# Reading a Cytochrome Surface, One Mutation at a Time

F66 is the residue to watch on this target. It is a bare aromatic ring on a helix otherwise crowded with charge: R59 and R65 on one side of it in sequence, E69 and K70 on the other. A binder that settles here has to satisfy a greasy ring and several charged side chains at once.

The target is a C-type cytochrome from a Gemmatimonadota bacterium, a member of a protein family that carries haem and moves electrons. The sequence used here may be a single domain of it.

Target sequence: MKRVACLSLVSALACANESPGPSPAETLALDTLRTAEAAYDPAAFDSISWENPAAANERGAVVFRFSCEKCHGPRGYGDGGFVSRGDTVRPPSFRESDWRFVEDHEGLRRHIFVGTADGMPHWGLEGLKPRDVDAVAHYLREGLRTTS

The binder is a minibinder of 69 residues, built from helices.

Starting binder sequence: MTLDEYVALAKKYAKSSDIDGAEALYEQFKKEMSDEDKAEFERRLKADFADDKEYNAAEQMFDAMLEEQ

Backbone model:
């Protein structure tokens, strides 16, 4: 298990002993996650508008390519691979018919903003703007999933 | 703009998740840089990281612009 390696890699953010308490790296990862959760503001998305659905999807595709694709793979199967704390991790596929965000745009935006303690960056803390979070959420739900 | 300046801006935009800046940088890079410069740019973005697949924000952000499809 590696101690560094996600965007908190920032290592500056990231990371007790082998006994039952969390390690320093785990404590930092959990503290960073809590910071991202506290920073999430659903009202930040209220002023976002798109000229049409295609505009949101086009911007979302750009955001996906620059920020998401290396880990999630170009078609969203989770087959890009990445290392988190020394282990290769495969993100969940977006392409399953029961994907948890199929009908939950707000939940998807929050998930992207907040990230996880175990390898997905806290994109809101990394500076990804609400408009770009919204765009990539549209792309995942309405663009990427509909491609072959 | 020099290759050193492109690398520095790429790292800055990745650190702040500035997609607009990254797009502008990519368009300018395409005008000014040869395939050899592109390979060197990629090498410099990777320079501080082991060959394991640890996350590198700058490499992630510019990976699609540097790959051949």
């Amino acid at each position: 298990m590696k101690r560094v390696a996600c965007l908190s890699l920032v290592s500056a953010l990231a990371c007790a002993n082998e006994s039952p308490g969390p390690s320093p790296a785990e404590t930092l990862a959990l503290d960073t996650l809590r910071t991202a959760e506290a920073a999430y503001d659903p009202a930040a998305f209220d002023s976002i508008s798109w000229e049409n659905p295609a505009a949101a999807n086009e911007r979302g595709a750009v955001v996906f390519r620059f920020s998401c694709e290396k880990c999630h793979g170009p078609r969203g199967y989770g087959d890009g691979g990445f290392v988190s704390r020394g282990d290769t991790v495969r993100p969940p596929s977006f392409r399953e018919s029961d994907w948890r965000f199929v009908e939950d745009h707000e939940g998807l935006r929050r998930h992207i903003f907040v990230g996880t303690a175990d390898g997905m960056p806290h994109w809101g803390l990394e500076g990804l703007k609400p408009r770009d979070v919204d765009a990539v959420a549209h792309y995942l739900r309405e663009g990427l999933r509909t491609t072959s | 703009m020099t290759l050193d300046e492109y690398v520095a801006l790429a790292k800055k935009y990745a650190k702040s998740s500035d997609i607009d800046g990254a797009e502008a940088l990519y368009e300018q890079f395409k005008k000014e840089m040869s395939d050899e410069d592109k390979a060197e740019f990629e090498r410099r973005l990777k320079a501080d990281f082991a060959d394991d697949k640890e996350y590198n924000a700058a490499e992630q952000m510019f990976d699609a612009m540097l790959e051949e499809q």

In the starting model, the binder's helix 2 and helix 4 do most of the work. On helix 2, I19, A22 and E23 touch the target's F66, while D20 and E23 form salt bridges with its R59. On helix 4, M61 also meets F66, E59 pairs with K70, and Q60 rests against S67 and K70. Two loop residues complete the picture: S17 near E126, G127 and L128, and Y55 against P121.

Every structure and outcome below is computed, not measured, so real experiments could tell a different story.

Each candidate is compared with the parent, meaning the best design so far. A mutation is carried forward only if its candidate becomes the new parent.

## 1. S17A

Now, when it comes to S17A, predicted binding to the target gets worse, and the starting design remains the parent. S17 sits in a loop of the binder, where its side chain hydrogen-bonds to the backbone of the target's E126 and the residue rests against G127 and L128. The model gives no trustworthy placement for A17, so its new contacts can't be read. A likely reason for the drop is polarity: alanine has no hydroxyl, so its side chain cannot make that hydrogen bond.

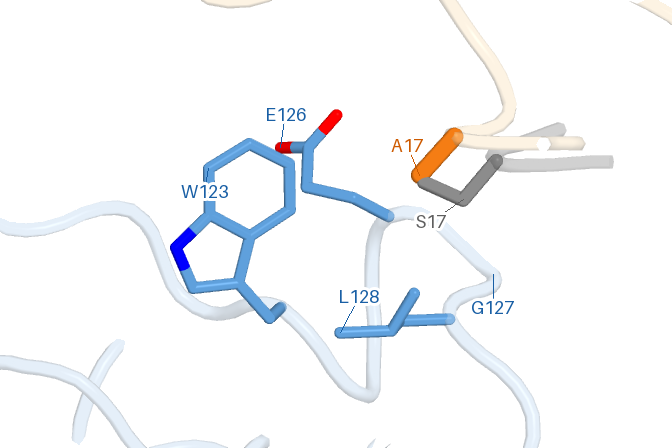
Close-up of S17A with the old side chain in gray, the new one in orange and the target's W123, E126, G127 and L128 in blue. The close-ups each come from a single predicted structure, whose polar contacts are dashed; the text goes by what most predictions agree on, which may be fewer bonds.

## 2. A22H + D52N

Against the target, the A22H + D52N form is predicted to perform worse than the running best, so neither mutation is kept. A22 is on the binder's helix 2, with its small side chain against the target's F66. D52 lies in a loop and has no lasting contact with the target. Neither new residue is placed reliably by the model. Histidine is much larger than alanine and may crowd the space beside F66, but with two mutations made together, the loss can't be pinned on either one.

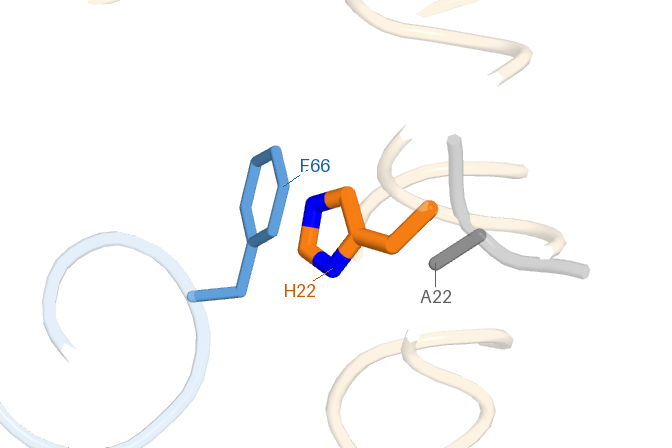
Close-up of A22H, with the target's F66 drawn.

## 3. A22G

Honestly, the A22G mutant looks like a step backward in the predictions, and the parent is still the starting design. This is the same helix 2 position, now made smaller instead of larger. Alanine offers F66 a methyl group, and glycine has no side chain to offer. The pose of G22 is too uncertain to interpret, but losing that small nonpolar contact is a plausible cause. Here the mutation stands alone, so the predicted drop belongs to it.

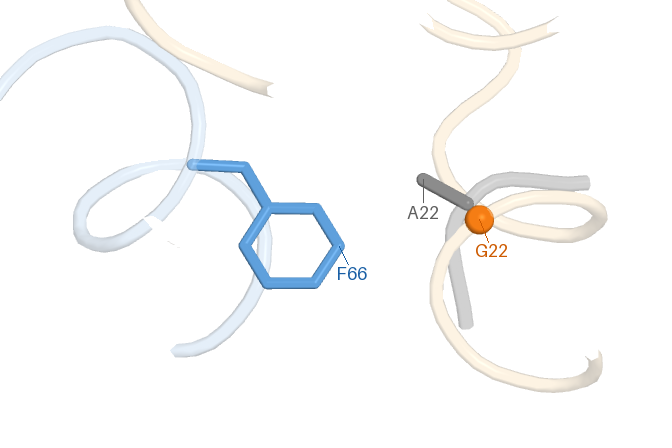
Close-up of A22G, with the target's F66 drawn.

## 4. I19L + D52E

The I19L + D52E variant's engagement with the target likely fades, and the parent does not change. I19, on the binder's helix 2, lies against the target's R59 and F66. Leucine is just as greasy and the same size, but it branches at a different point, so it may fill the space differently. D52E keeps its negative charge at a loop position that makes no steady contact. The model isn't sure where either new side chain goes, and the pair leaves their effects tangled.

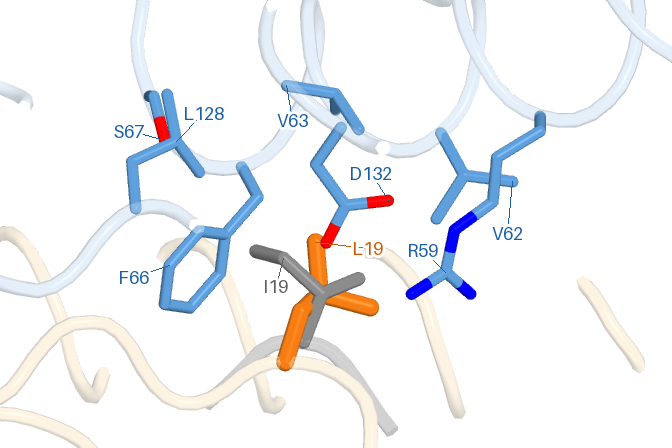
Close-up of I19L, with the target's R59, V62, V63, F66, S67, L128 and D132 drawn.

## 5. D63H

Scoring of D63H against the target places it far above the running best, a large predicted gain, and this candidate becomes the new parent. D63 is on the binder's helix 4, where it only grazes the target's K70. H63 settles firmly against that lysine. Elsewhere, I19 picks up a contact with V63, while A64 lets go of R65. The probable benefit is size and aromaticity: histidine's ring offers K70 a broader surface than the short aspartate does.

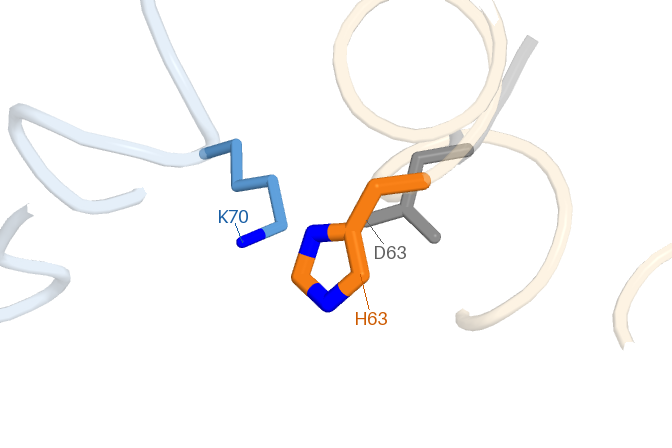
Close-up of D63H, with the target's K70 drawn.

## 6. Q60S + E67K

Against the target, the Q60S + E67K variant is predicted to perform better than the running best, and both mutations are carried into the new parent alongside D63H. Both positions are on the binder's helix 4. In the parent, the side chain of Q60 hydrogen-bonds to the backbone of the target's S67 and the residue lies along K70. S60 keeps the K70 contact but gives up the hydrogen bond. Position 67 has no steady contact before or after, though A64 regains its touch on R65.

The contacts alone don't explain the gain. One possibility is charge: E67 sat near the target's like-charged E69 in the starting model, and lysine removes that repulsion. The two mutations were never separated, so they share the credit.

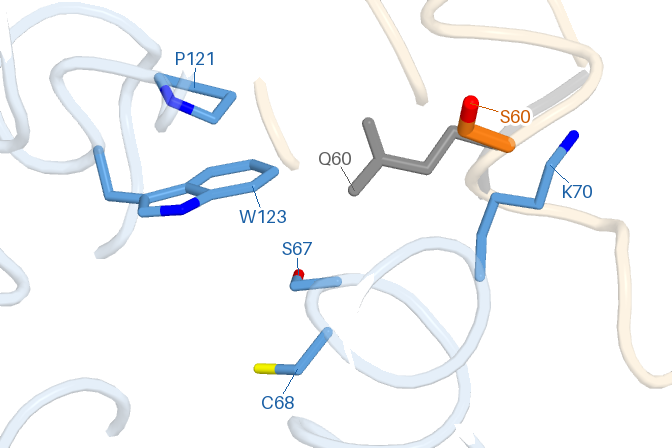
Close-up of Q60S, with the target's S67, C68, K70, P121 and W123 drawn.

## 7. H63V

Now, when it comes to H63V, predicted binding to the target gets far worse, and H63 stays in the parent. The histidine on the binder's helix 4 rests on the target's K70, and V63 makes no lasting contact at all. The whole binder also moves. Y55 now meets C71 and F82, and the backbone of K53 hydrogen-bonds to R85, but A22 and F62 both come away from F66. Valine is smaller and has no aromatic ring, which may be why it fails to replace histidine beside the lysine.

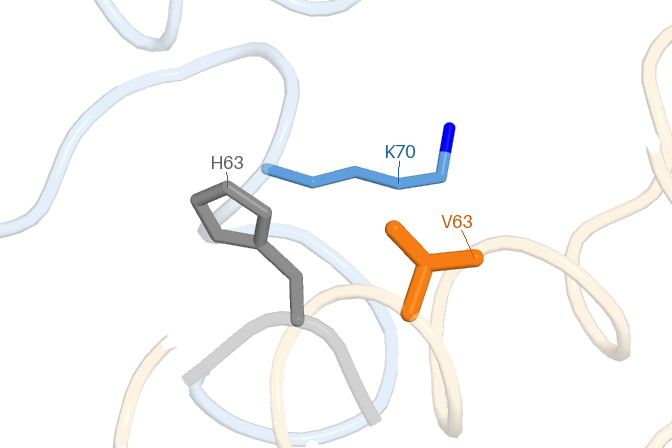
Close-up of H63V, with the target's K70 drawn.

## 8. S16A + D51G

Against the target, the S16A + D51G form is predicted to perform far worse than the running best, so the parent is unchanged. S16, on the binder's helix 1, lightly brushes the target's E126 and G127, and A16 does the same. D51 is in a loop away from the target, and so is G51. Even so, the binder settles differently: S60 loses K70 and F62 loses F66, while A57 reaches W123 and both M61 and A64 find new contacts with F66. Nothing at the two mutated positions accounts for so large a drop, and the pair doesn't say which one matters.

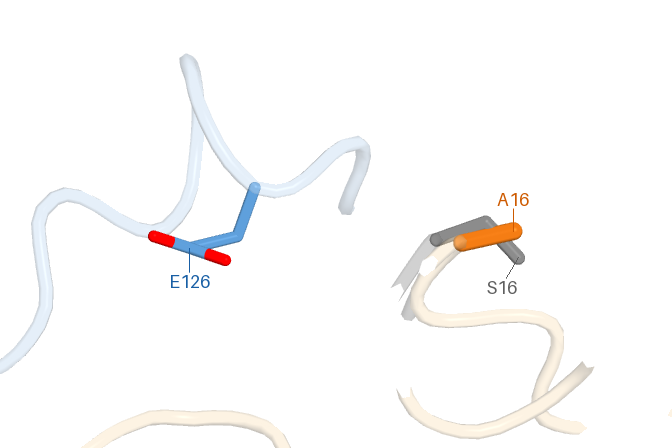
Close-up of S16A, with the target's E126 drawn.

## 9. M61T

Honestly, the M61T mutant looks like a large step backward in the predictions, and M61 is retained. On the binder's helix 4, M61 lays its long, greasy side chain against the target's F66. T61 is left with a hydrogen bond between its own backbone and that of F66. The binder also shifts, bringing A57 to P121, W123 and E126 but costing S60 its place on K70 and F62 its place on F66. Threonine is shorter and more polar, so it probably makes a poorer partner for an aromatic ring.

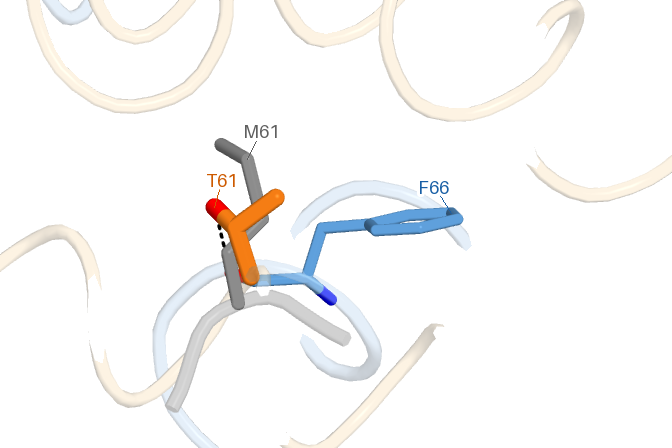
Close-up of M61T, with the target's F66 drawn.

## 10. D51G

The D51G variant's engagement with the target likely fades by a wide margin, and the parent keeps D51. This mutation appeared earlier beside S16A, and here it is alone. Position 51 is in a binder loop that doesn't touch the target with either residue. The binder nevertheless lands differently: E59 now lies against K70, A64 reaches F66, and K67 forms a salt bridge with E69, while S60 loses K70 and F62 loses F66. Those direct contacts don't reveal why the loss is so large. They do show that D51G needs no partner to bring about a large predicted drop.

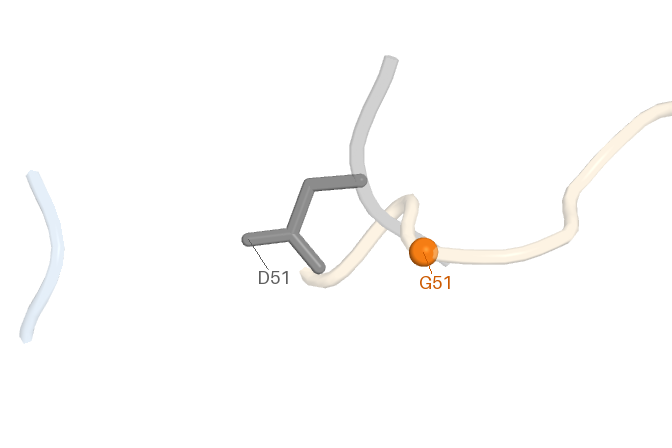
Close-up of D51G, where no target residue is close enough to be drawn.

## 11. K53P + E59D

Scoring of K53P + E59D against the target places it far below the running best, as a prediction, and neither mutation is adopted. K53 is a loop residue of the binder that just reaches the target's V83, and P53 does not. E59, on helix 4, forms a salt bridge with K70. D59 keeps that bridge and even rests against the lysine. The losses come as the binder shifts: I19 leaves R59, S60 leaves K70 and F62 leaves F66. Aspartate is shorter than glutamate, so holding K70 may require the binder to move, though K53P could also contribute.

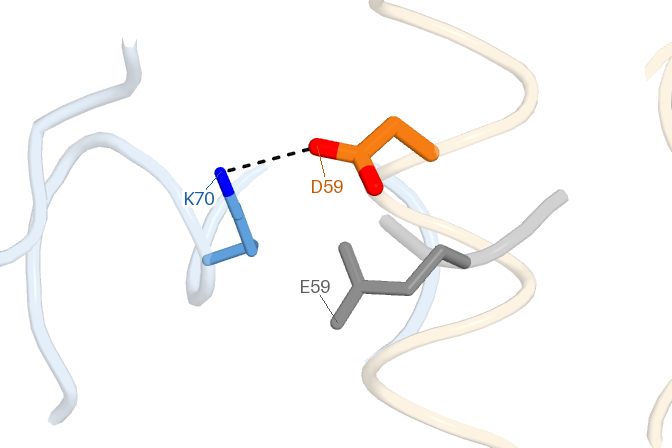
Close-up of E59D, with the target's K70 drawn.

## 12. E59D + M61T

Against the target, the E59D + M61T variant is predicted to perform far worse than the running best, and the parent stands. Both mutations are on the binder's helix 4, and both keep their main target partner: D59 still bridges to K70, and T61 still touches F66. The surroundings suffer instead. I19 loses L128, S60 loses K70 and F62 loses F66, with only a new contact from A64 to F66 in return. Both replacements are shorter than the originals, which may pull the helix out of place, but their shares can't be divided here.

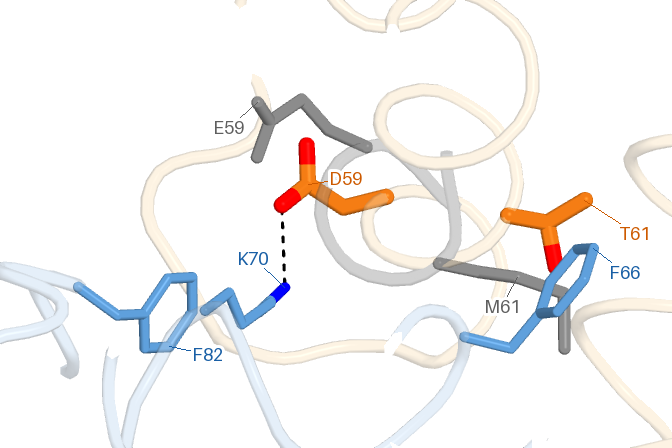
Close-up of M61T and E59D, with the target's F66, K70 and F82 drawn.

## 13. Y55G + S60Q

Now, when it comes to Y55G + S60Q, predicted binding to the target gets far worse, and both residues stay as they are in the parent. Y55 is a loop residue whose aromatic side chain sits against the target's P121. Glycine has no side chain, and that contact disappears. On helix 4, Q60 still rests on K70, just as S60 does. As the binder moves, E59 also loses its salt bridge with K70. The missing aromatic ring is a reasonable suspect, but S60Q came along with it and can't be cleared.

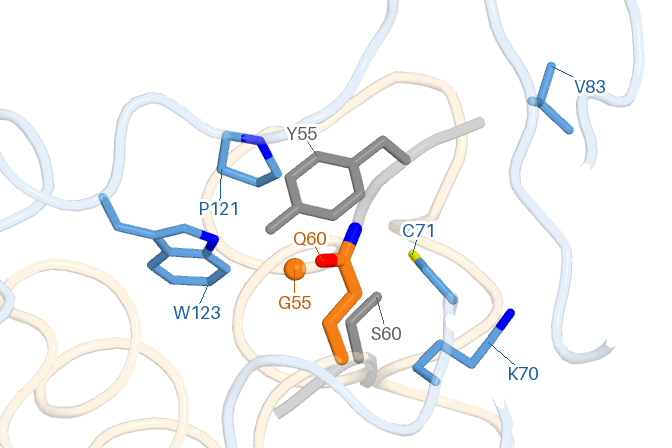
Close-up of S60Q and Y55G, with the target's K70, C71, V83, P121 and W123 drawn.

## 14. A64G

Against the target, the A64G form is predicted to perform worse than the running best, so A64 remains. This alanine, on the binder's helix 4, touches the target's R65. Glycine makes no lasting contact there. The simplest explanation is size: removing even a methyl group leaves nothing to reach the arginine. No other contact changes stand out.

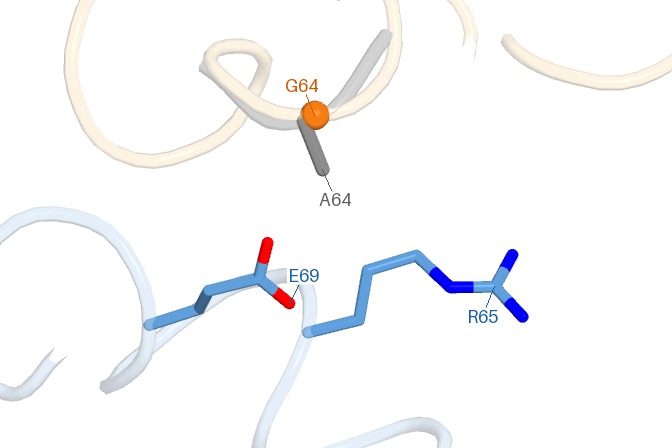
Close-up of A64G, with the target's R65 and E69 drawn.

## 15. E59D

Honestly, the E59D mutant looks like a large step backward in the predictions, and the parent keeps its glutamate. Now the mutation stands alone. D59 still forms the salt bridge with the target's K70 and also lies against it, so the local charge pairing survives. But the binder shifts again, with A57 gaining P121, W123 and E126 while S60 loses K70 and F62 loses F66. The shorter acid may reach K70 only at the expense of its neighbors' contacts.

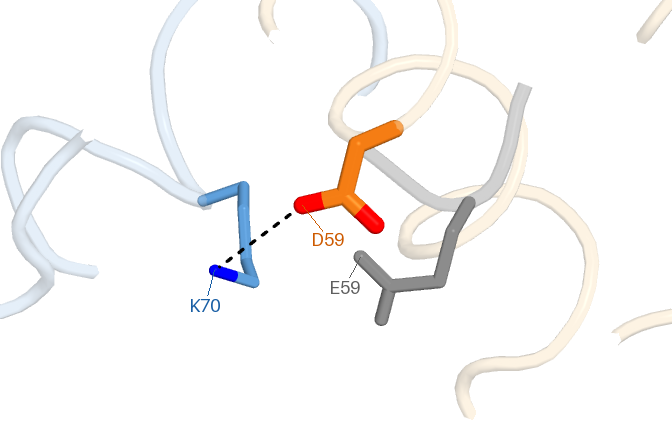
Close-up of E59D, with the target's K70 drawn.

## 16. S17N

The S17N variant's engagement with the target likely fades, and strongly, so S17 is kept. In the parent, this loop residue hydrogen-bonds to the backbone of E126 through both its side chain and its own backbone, and it nestles against G127 and L128. N17 preserves the side-chain hydrogen bond and finds W123, but loses the backbone pairing and both neighboring contacts. Asparagine is polar like serine but bulkier, and that extra size may prevent the close fit.

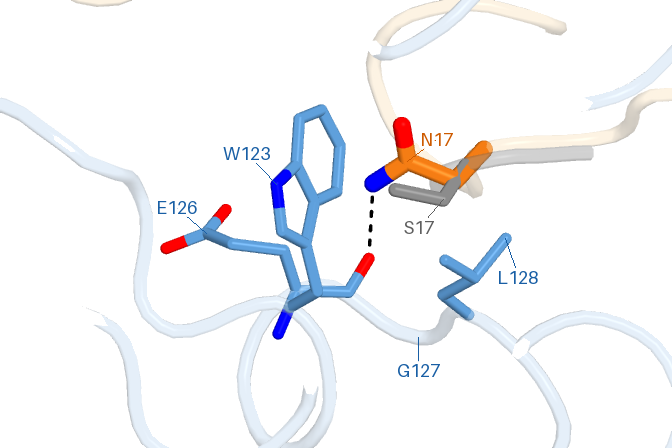
Close-up of S17N, with the target's W123, E126, G127 and L128 drawn.

## 17. K53I + E59W

Scoring of K53I + E59W against the target places it far below the running best, again as a prediction, and the parent is untouched. The slight touch of K53 on V83 vanishes with isoleucine. On helix 4, W59 makes no steady contact, so the salt bridge with K70 is gone. With the binder displaced, I19 loses L128, F62 loses F66 and H63 loses K70. Tryptophan is large and uncharged, so it cannot replace the acid's pairing with lysine, although K53I may share the blame.

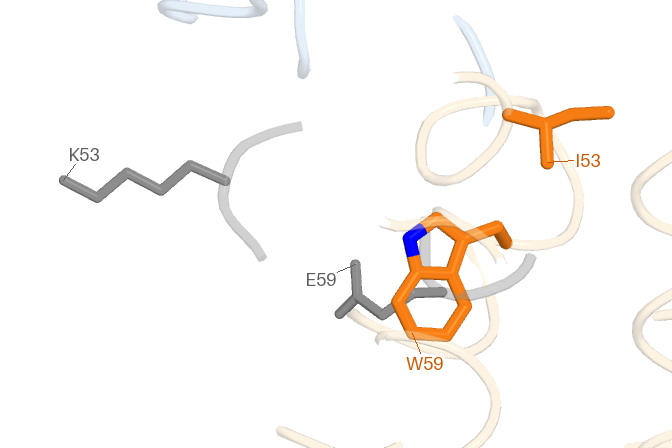
Close-up of K53I and E59W, with the old binder laid onto the new pose and no target residue close enough to be drawn.

## 18. Y6F

Against the target, the Y6F variant is predicted to perform far worse than the running best, and Y6 is retained. The mutation removes a single hydroxyl from a residue on the binder's helix 1 that does not touch the target in either form. Contacts change elsewhere all the same: S60 loses K70, and both M61 and F62 lose F66, while A57 gains P121 and W123 and E59 rests on K70. The lost contacts fit the poorer prediction, but they don't show how a change at position 6 causes them.

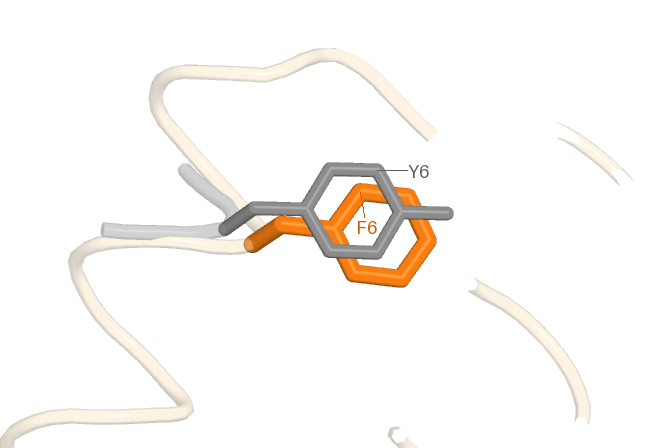
Close-up of Y6F, where no target residue is close enough to be drawn.

## 19. K15R + K53A

Now, when it comes to K15R + K53A, predicted binding to the target gets worse, and the parent holds. K15, on the binder's helix 1, only skims the target's E126, and arginine does likewise while keeping the positive charge. In the loop, A53 no longer reaches V83. Alanine is much shorter than lysine, which may explain that lost touch, but the contact was faint to begin with and the two mutations aren't separated.

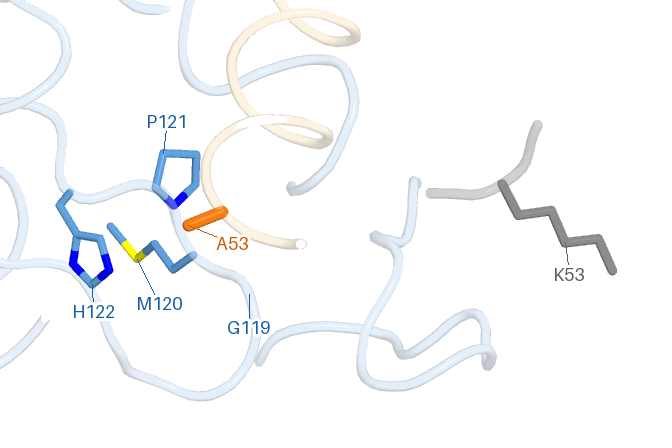
Close-up of K53A, with the old binder laid onto the new pose and the target's G119, M120, P121 and H122 drawn.

## The final design

The best design by prediction is the starting binder with D63H, Q60S and E67K, and it is expected to bind far better than the start.

Final binder sequence: MTLDEYVALAKKYAKSSDIDGAEALYEQFKKEMSDEDKAEFERRLKADFADDKEYNAAESMFHAMLKEQ

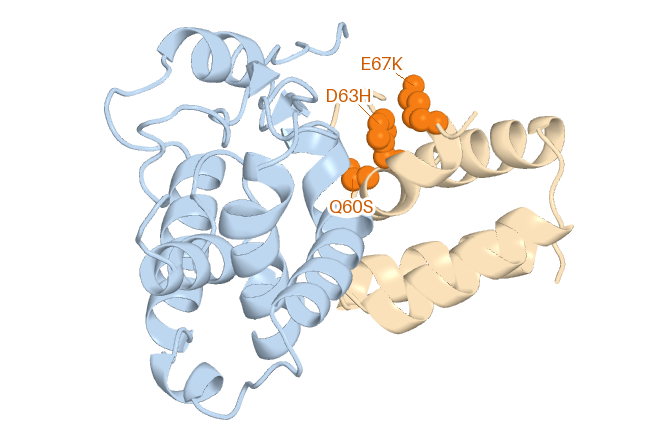
The whole final complex, with the target in pale blue, the binder in pale orange and the side chains that differ from the start as orange spheres.

## What this target wants from a binder

The predictions favor a snug, mostly nonpolar cover over F66. M61 supplies a long, greasy side chain, and threonine there is predicted to be much worse. A22 seems to want alanine: glycine alone is worse, and histidine is worse in a pair. I19 also belongs to this patch, though the case against leucine is weaker because D52E came with it.

Around K70, the predictions favor an acid at position 59 with the reach of glutamate. Aspartate keeps the salt bridge yet does much worse. Position 63 favors histidine over both aspartate and valine, which suits an aromatic, polar side chain lying against the lysine. Serine at 60 and lysine at 67 are favored only as a pair.

At the edges, S17 should be small and able to hydrogen-bond, since alanine and asparagine each fall short. A64 needs at least its methyl group near R65. Y55 likely matters for its aromatic contact with P121, but it was only tested together with S60Q. The salt bridge from D20 to R59 looks sensible, though no mutation tests it.

What to avoid is trimming or swapping these side chains on the assumption that a surviving contact means surviving affinity; the predictions often say otherwise. Residues that never touch the target deserve care too: D51G and Y6F each bring a large predicted loss that the contacts don't explain.